# Minibinder swaps against a Pseudomonadales Rieske domain-containing protein

The target was a Rieske domain-containing protein from Pseudomonadales.

Target sequence: MFVPLERLLNLEEGYRQRFLIKGLPIVLMVIEGKHILFEDRCPHQGASLFQGALTSDSIRCPRHGFEFDVHTGKAVNANCPELKLLNPAYERDRIGIDL

Starting minibinder sequence: MRTEADRAEERFKALAEIYGPEPALPILERFFSLLRAGRLSPEIFEEIEARLRAGIGSASDPEEAEKLKRYLIRTMKYLFRERRRAAQ

The predicted pose of the binder on its target:
């Protein structure tokens, strides 16, 4: 089942938005034309990453400062489980997810 | 097996159908043909970009036309970078 998140034409460089889909918090980002989608729960203790600073394509959790590479999900400054990446889906002029 | 390029071409064709810039379709098809064949160069890409901007620029809604141009060109640049990375 396709769940739309955003119009493709709105996906400008630097785009970042948070969505709550059937209880699942999700962040959609655009970096150098790439559509990046991940579950908005820090793997450490579940804090939202949406407000986190993004440097060198790593997002920093505002709670405890863990940083995660948004392309791979891997923690870059700690021994921590990976950020859960999601695969974007597309229908018509929308990006979304398949549930 | 569907590639990233195949999925992107489907998206681009859907956008062209929805927003109506028919002159863009042959330009997009040329881009994907060259991309898949590994025959895309920076010089050829600049030509394709210029033709795409010209082909979309006469749309009746200038704001939507600009958004479409930006989206297509940004995504084409991404695909071109990824193809070159894969060839190294």
């Amino acid at each position: 089942m396709f769940v739309p998140l955003e119009r493709l034409l709105n996906l400008e460089e630097g785009y970042r938005q948070r969505f709550l889909i059937k209880g699942l918090p999700i962040v959609l980002m655009v970096i150098e034309g790439k559509h990046i989608l991940f579950e908005d729960r820090c793997p450490h203790q579940g804090a939202s990453l949406f407000q986190g600073a993004l440097t060198s394509d790593s997002i920093r959790c505002p709670r405890h400062g863990f940083e995660f590479d948004v392309h791979t999900g891997k923690a870059v400054n700690a021994n921590c489980p990976e950020l859960k990446l999601l695969n974007p889906a597309y229908e018509r002029d929308r990006i979304g997810i398949d549930l | 097996m569907r590639t990233e390029a195949d999925r992107a071409e489907e998206r681009f064709k859907a956008l062209a159908e929805i927003y109506g810039p028919e002159p863009a379709l042959p330009i997009l098809e040329r881009f994907f043909s060259l991309l898949r064949a590994g025959r895309l160069s920076p010089e050829i890409f600049e030509e394709i970009e210029a033709r795409l901007r010209a082909g979309i620029g006469s749309a009746s809604d200038p704001e939507e036309a600009e958004k479409l141009k930006r989206y297509l060109i940004r995504t084409m640049k991404y695909l071109f970078r990824e193809r070159r990375r894969a060839a190294q």

All structures and binding effects here were computed, not measured.

## Step 1: Leu68 to Arg, Arg74 to Tyr

These swaps in the binder's fourth helix came out far behind the starting template in the prediction. Leu68 had packed against target Leu9, while Arg74 had formed a salt bridge with target Glu12 and rested against Glu13 and Gly33. The variant had no reliable pose. Adding charge beside a leucine and removing it beside glutamates could both have hurt.

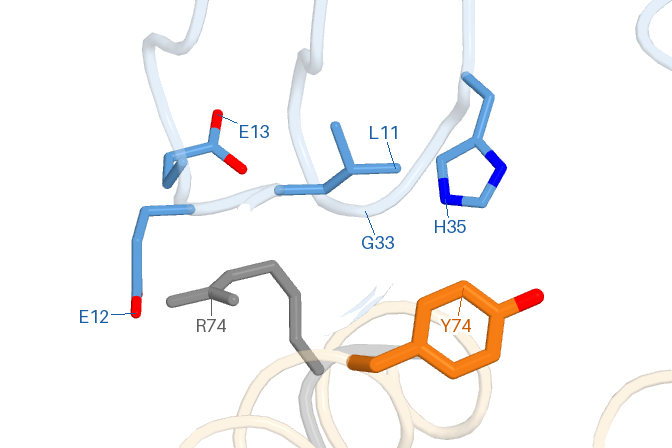
Arg74 to Tyr, overlaid on the template's pose, with the old side chain gray, the new one orange and target Leu11, Glu12, Glu13, Gly33 and His35 blue. Dashes in these pictures mark polar contacts in a single prediction; a bond that most other predictions lack is treated as absent in the text.

## Step 2: Tyr19 to Val, Arg74 to Tyr

The pair was predicted to be strongly deleterious. Tyr19, in the first helix, had hydrogen-bonded to target Arg7 and Asp93 and packed on Leu9. Valine lacks that reach and hydroxyl, and Tyr74 again removed a positive charge, but no dependable pose emerged to separate their effects.

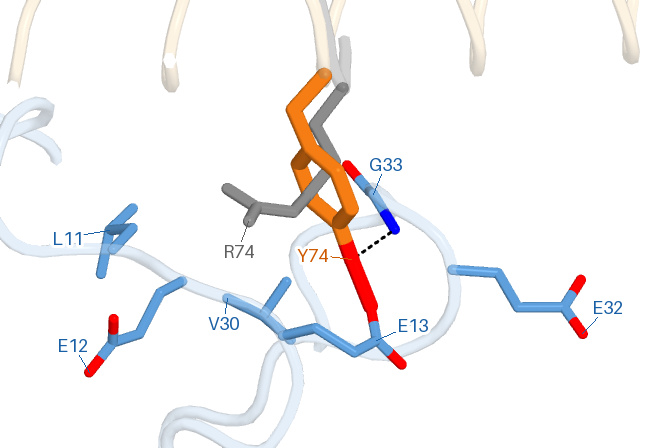
Arg74 to Tyr near target Leu11, Glu12, Glu13 and Gly33.

## Step 3: Lys67 to Phe, Leu68 to Lys

This variant fell far behind in the prediction. Both original residues had touched target Leu9, and Lys67 had also hydrogen-bonded to Asn10, despite lying near the like charge of Arg7. The new placement was uncertain. Phenylalanine cannot supply that bond, and Lys68 probably suited the nonpolar contact poorly.

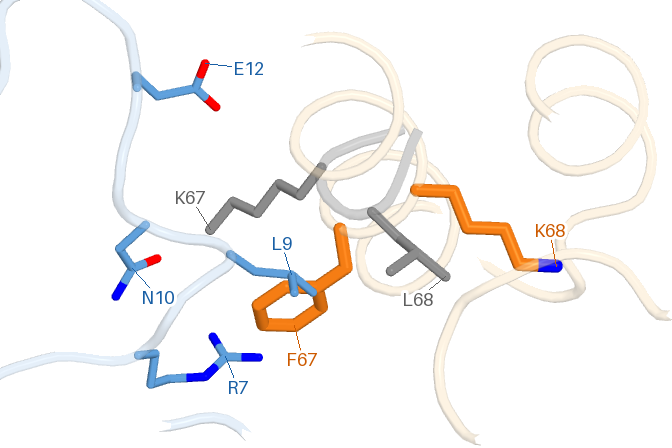
Lys67 to Phe and Leu68 to Lys, overlaid on the template's pose near target Arg7, Leu9 and Asn10.

## Step 4: Glu64 to Gln, Leu68 to Trp

The prediction was again strongly deleterious. Glutamine removed the charge that Glu64, in the fourth helix, had paired with target Arg7, and tryptophan may have been too bulky beside target Leu9. Without a trustworthy pose, neither explanation could be checked.

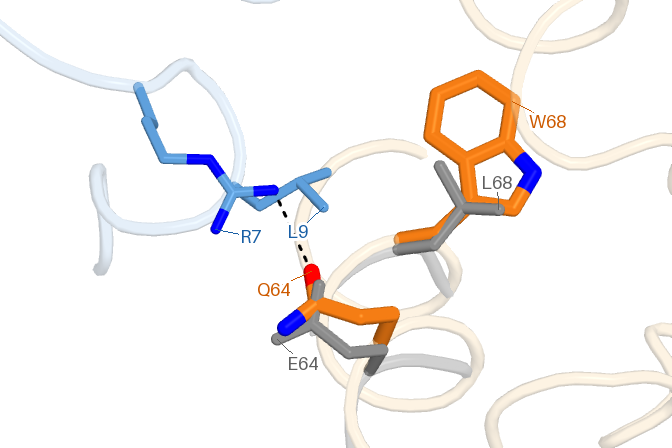
Glu64 to Gln and Leu68 to Trp beside target Arg7 and Leu9.

## Step 5: Ala14 to Gln, Arg70 to His

Together these came out behind in the prediction. In the first helix, Ala14 had only grazed target Arg92, whereas glutamine hydrogen-bonded to its backbone. In the fourth, His70 gave up arginine's salt bridge to target Glu12 and made no lasting contact. Either swap could have been responsible, and the starting design remained the template.

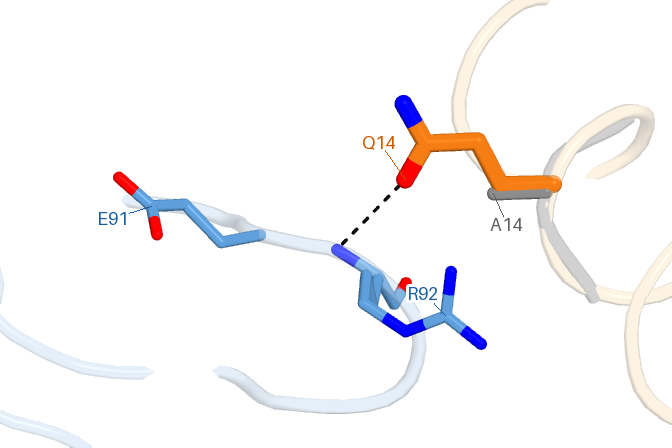
Ala14 to Gln near target Glu91 and Arg92.

## Step 6: Ala14 to Leu, Thr75 to Gln

This combination was predicted to be beneficial and became the template. Leu14 packed against target Arg92, although binder Ile18 lost its packing there. Thr75, in the fourth helix, had made no steady contact, but the longer glutamine hydrogen-bonded to target His35 and the Gly33 backbone. Both swaps plausibly helped by spanning gaps that shorter side chains had left open.

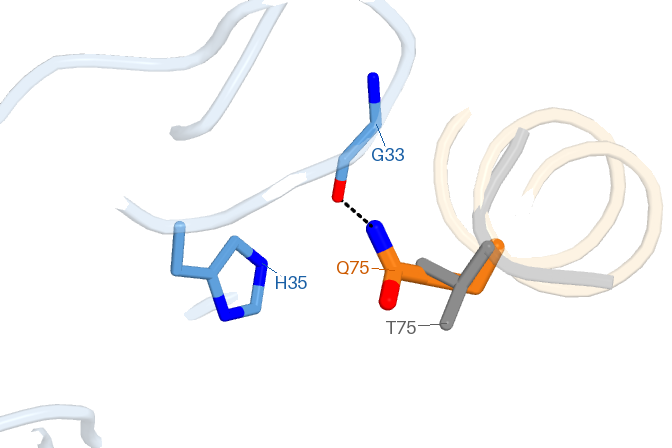
Thr75 to Gln with target Gly33 and His35.

## Step 7: Ile18 to Thr, Ile44 to Ala

These swaps were deleterious in the prediction. Ile18 had brushed target Arg92 and Asp93, and the smaller threonine lost even that. Position 44, in the third helix, had no steady target contact with either residue. Binder Arg81 also lost a salt bridge to target Glu32, so a shift in binder packing may have contributed.

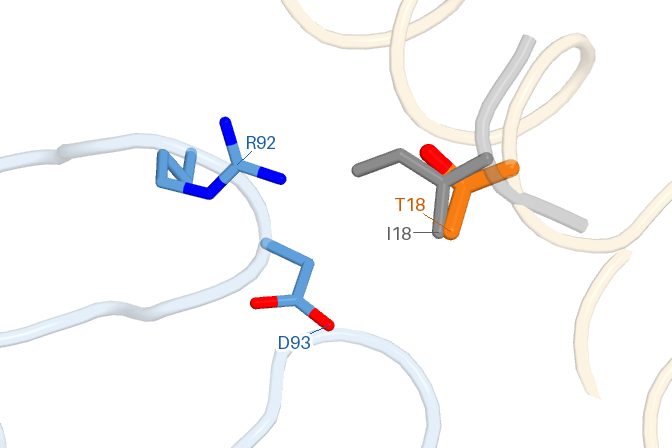
Ile18 to Thr near target Arg92 and Asp93.

## Step 8: Glu64 to Asp, Arg84 to Glu

The predicted effect was neutral, and the template stayed. Asp64 kept the salt bridge to target Arg7 and added packing on Leu9, while binder Leu15 lost its Leu9 contact. Position 84, in the fourth helix, engaged the target with neither charge. The shorter acid at 64 appeared to serve about as well as the longer one.

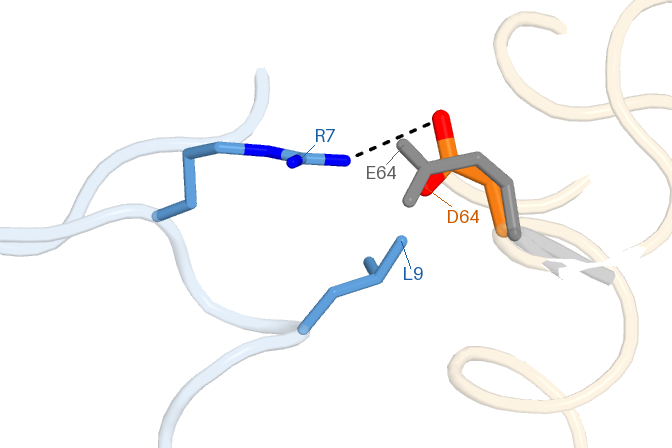
Glu64 to Asp beside target Arg7 and Leu9.

## Step 9: Phe12 to Leu, Pro21 to Ala

The variant came out ahead in the prediction and became the template. Neither position 12 in the first helix nor position 21 in the following loop held a target contact before or after. Elsewhere, binder Ile18 gained packing on target Arg92 and Asp93, and binder Tyr71 on target Leu11. The swaps may have let the helices settle differently, though the contacts did not show how.

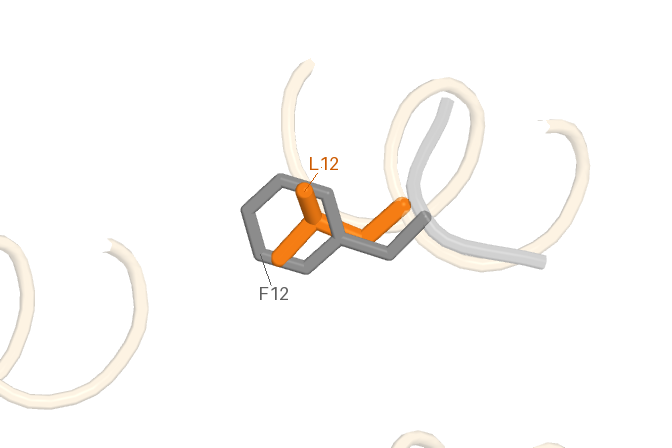
Phe12 to Leu, with no target residue close enough to draw.

## Step 10: Leu15 to Lys, Arg74 to His

The prediction put this pair far behind, with no reliable pose. Leu15, in the first helix, had packed against target Leu8, Leu9 and Asp93. In this template, Arg74 had formed salt bridges to target Glu12 and Glu13 and a hydrogen bond to the Leu11 backbone. Lysine likely suited the leucine patch badly, and the shorter, mostly uncharged histidine was an unlikely substitute for arginine.

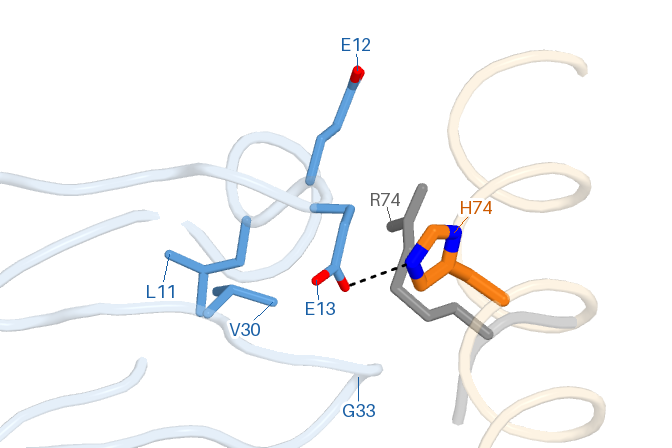
Arg74 to His near target Leu11, Glu12, Glu13 and Gly33.

## Step 11: Tyr19 to Lys, Leu68 to Ile

These swaps were predicted to be deleterious. Lys19 replaced tyrosine's hydrogen bonds with a salt bridge to target Asp93, but brought positive charge close to Arg7. Ile68 packed on target Leu9, which leucine had only skimmed in this template. Binder Tyr71 shifted from target Leu11 to Leu9, and binder Ile18 and Arg74 lost some packing. An uncharged hydroxyl may fit better between oppositely charged neighbors.

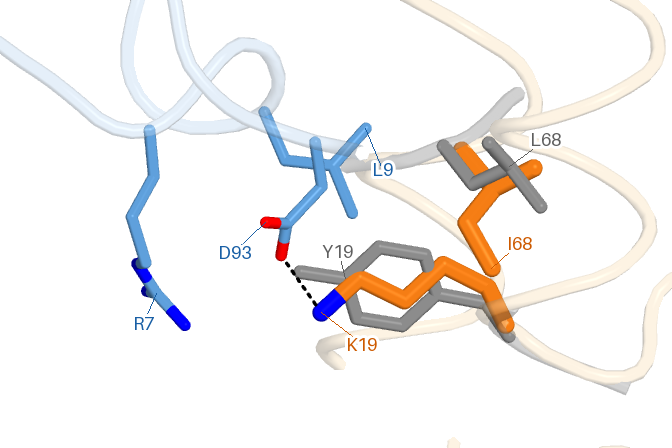
Tyr19 to Lys and Leu68 to Ile with target Arg7, Leu9 and Asp93.

## Step 12: Arg11 to Met, Tyr71 to Phe

This step was neutral in the prediction and was not carried forward. Met11, in the first helix, packed on target Leu8 and Tyr90 as arginine had, suggesting that length mattered more than charge. Phe71, in the fourth, kept its ring against target Leu8 and His35 but lost the His35 hydrogen bond and Leu11 contact. The hydroxyl seemed dispensable in this pairing.

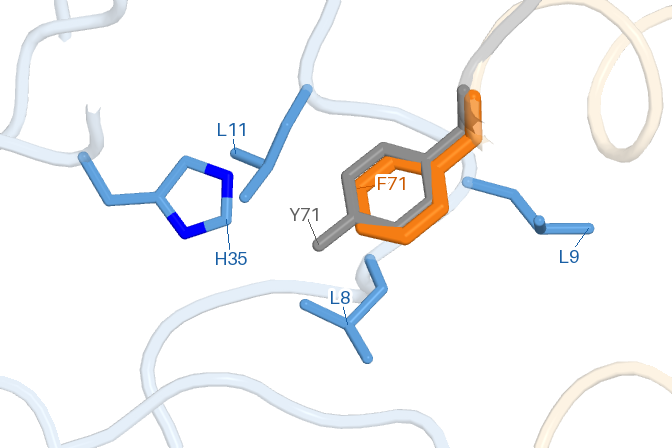
Tyr71 to Phe among target Leu8, Leu9, Leu11 and His35.

## Step 13: Ile18 to Glu, Gln75 to Val

A large deleterious effect was predicted. Glu18 exchanged isoleucine's packing for a salt bridge to target Arg92, but sat near the like charge of Asp93. Val75 lost glutamine's hydrogen bonds to target Gly33 and His35. Binder Leu14 also came away from Arg92, and binder Tyr71 lost its Leu11 contact and His35 bond. The new salt bridge apparently could not offset these changes.

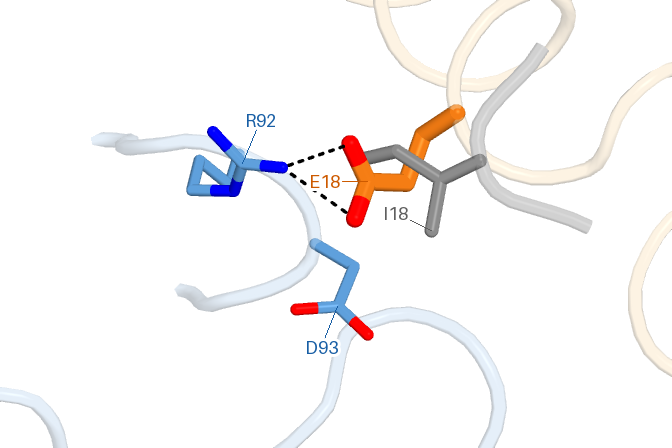
Ile18 to Glu beside target Arg92 and Asp93.

## Step 14: Leu68 to Phe, Tyr71 to Phe

This pair finished far behind in the prediction. Phe68 packed more fully on target Leu9, but binder Leu15 lost that contact and binder Ile18 lost target Asp93. Phe71 made the same contacts as in step 12. Because it had been tolerated there, crowding by the ring at 68 was the likelier cause.

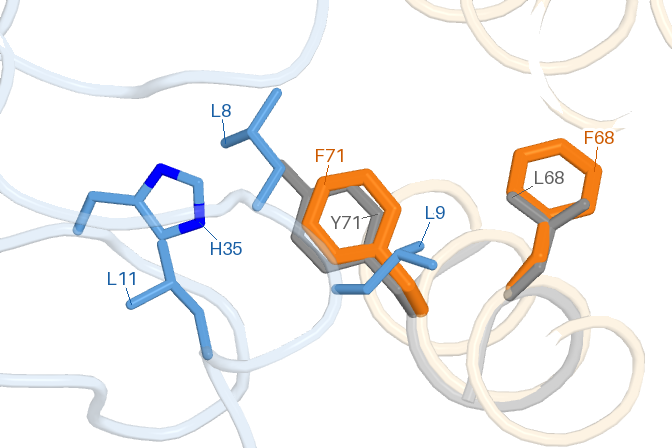
Tyr71 to Phe and Leu68 to Phe with target Leu8, Leu9, Leu11 and His35.

## Step 15: Glu64 to Gln, Arg70 to Lys

The variant came out level in the prediction, leaving the template unchanged. Gln64 lost the salt bridge to target Arg7 and only grazed Leu9, while Lys70 lost the bridge to Glu12. Binder Tyr19 lost its Arg7 bond, Tyr71 its Leu11 packing and Arg74 its Glu12 bridge. The contacts did not explain why so much was tolerated. The result pointed tentatively to Trp68 in step 4 and weakened the lost bridge as an explanation for step 5.

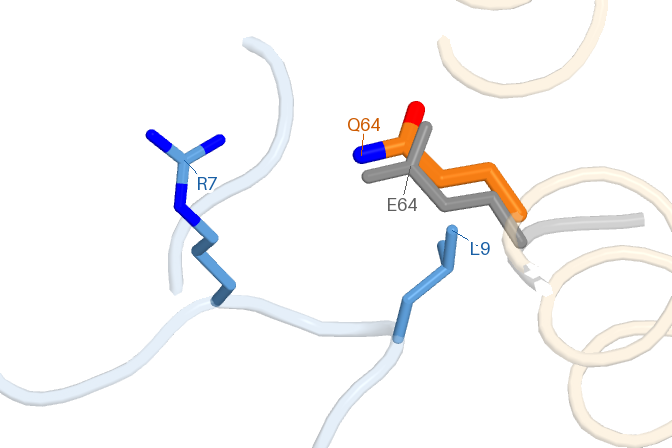
Glu64 to Gln near target Arg7 and Leu9.

## Step 16: Tyr19 to Ser, Tyr71 to Ile

These swaps were strongly deleterious in the prediction. Ser19 lost the hydrogen bonds to target Arg7 and Asp93 and scarcely reached Leu9. Ile71 touched target Leu9 and Glu12 instead of Leu8, Leu11 and His35. Binder Leu15, Ile18 and Arg74 also lost packing, suggesting that one or both rings had helped seat the helices.

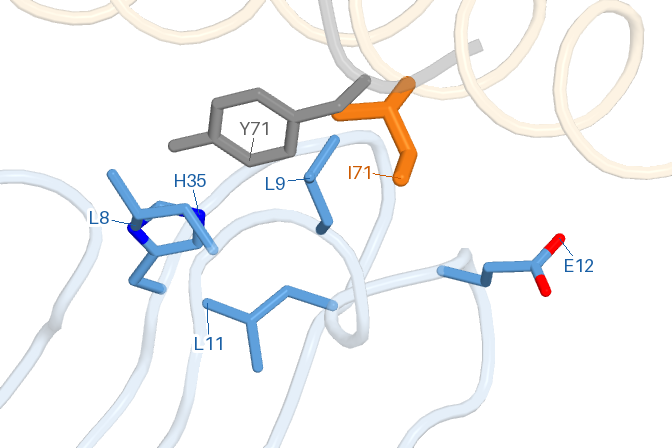
Tyr71 to Ile among target Leu8, Leu9, Leu11, Glu12 and His35.

## Step 17: Ile18 to Arg, Lys67 to Phe

The prediction placed this variant far behind, without a credible pose. Ile18 had packed on target Arg92 and Asp93, and arginine may have been repelled by the former. As in step 3, Phe67 could not replace lysine's hydrogen bond to target Asn10. Their separate effects remained unknown.

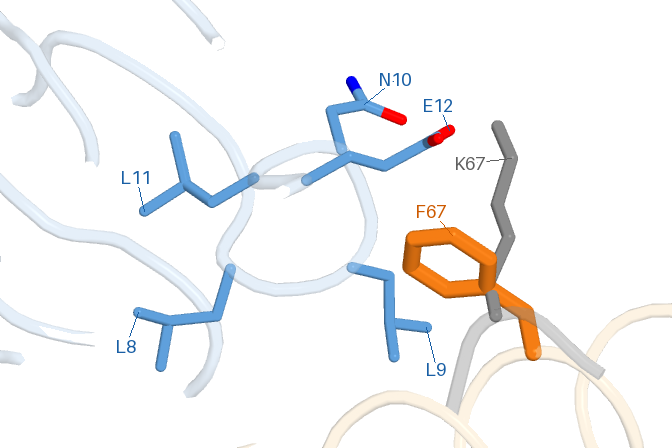
Lys67 to Phe near target Leu9 and Asn10.

## The final design

The best design was the step 9 template, carrying Phe12 to Leu, Ala14 to Leu, Pro21 to Ala and Thr75 to Gln. It came out far ahead of the start in the prediction, with a confidently modelled interface.

Final sequence: MRTEADRAEERLKLLAEIYGAEPALPILERFFSLLRAGRLSPEIFEEIEARLRAGIGSASDPEEAEKLKRYLIRQMKYLFRERRRAAQ

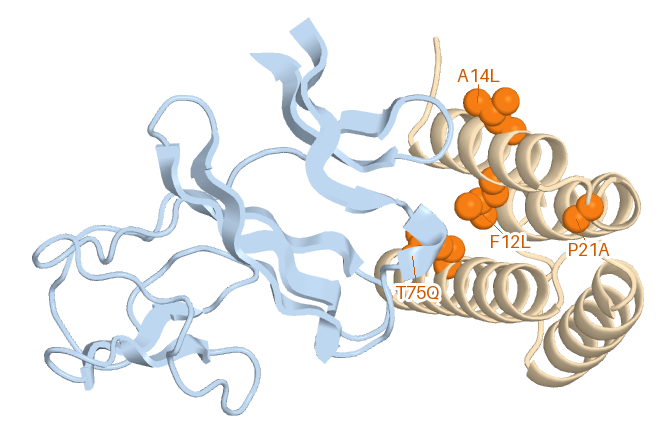
The final complex, with the target pale blue, the binder pale orange and side chains changed from the start as orange spheres.

## What the predictions favor for this target

The predictions favored nonpolar packing around target Leu8 and Leu9, supplied by binder Leu15, Leu68 and an aromatic ring at 71. Around this, they favored binder Tyr19 between target Arg7 and Asp93, Leu14 and Ile18 against Arg92, Lys67 bonding to Asn10, Arg74 facing Glu12 and Glu13, and Gln75 reaching Gly33 and His35. Binder Tyr78 and Arg81 completed the interface at target Glu32 to Lys34 but were never varied. Positions 11, 64 and 70 tolerated similar-sized replacements, and residues outside the interface, at 12 and 21, also seemed to matter.

The predictions disfavored variants with charge at binder positions 15, 18, 19 or 68, large rings at 67 or 68, small residues in place of the tyrosines, or loss of Arg74 or Gln75. Every swap was tested with a partner, so these preferences remain inferences about individual positions.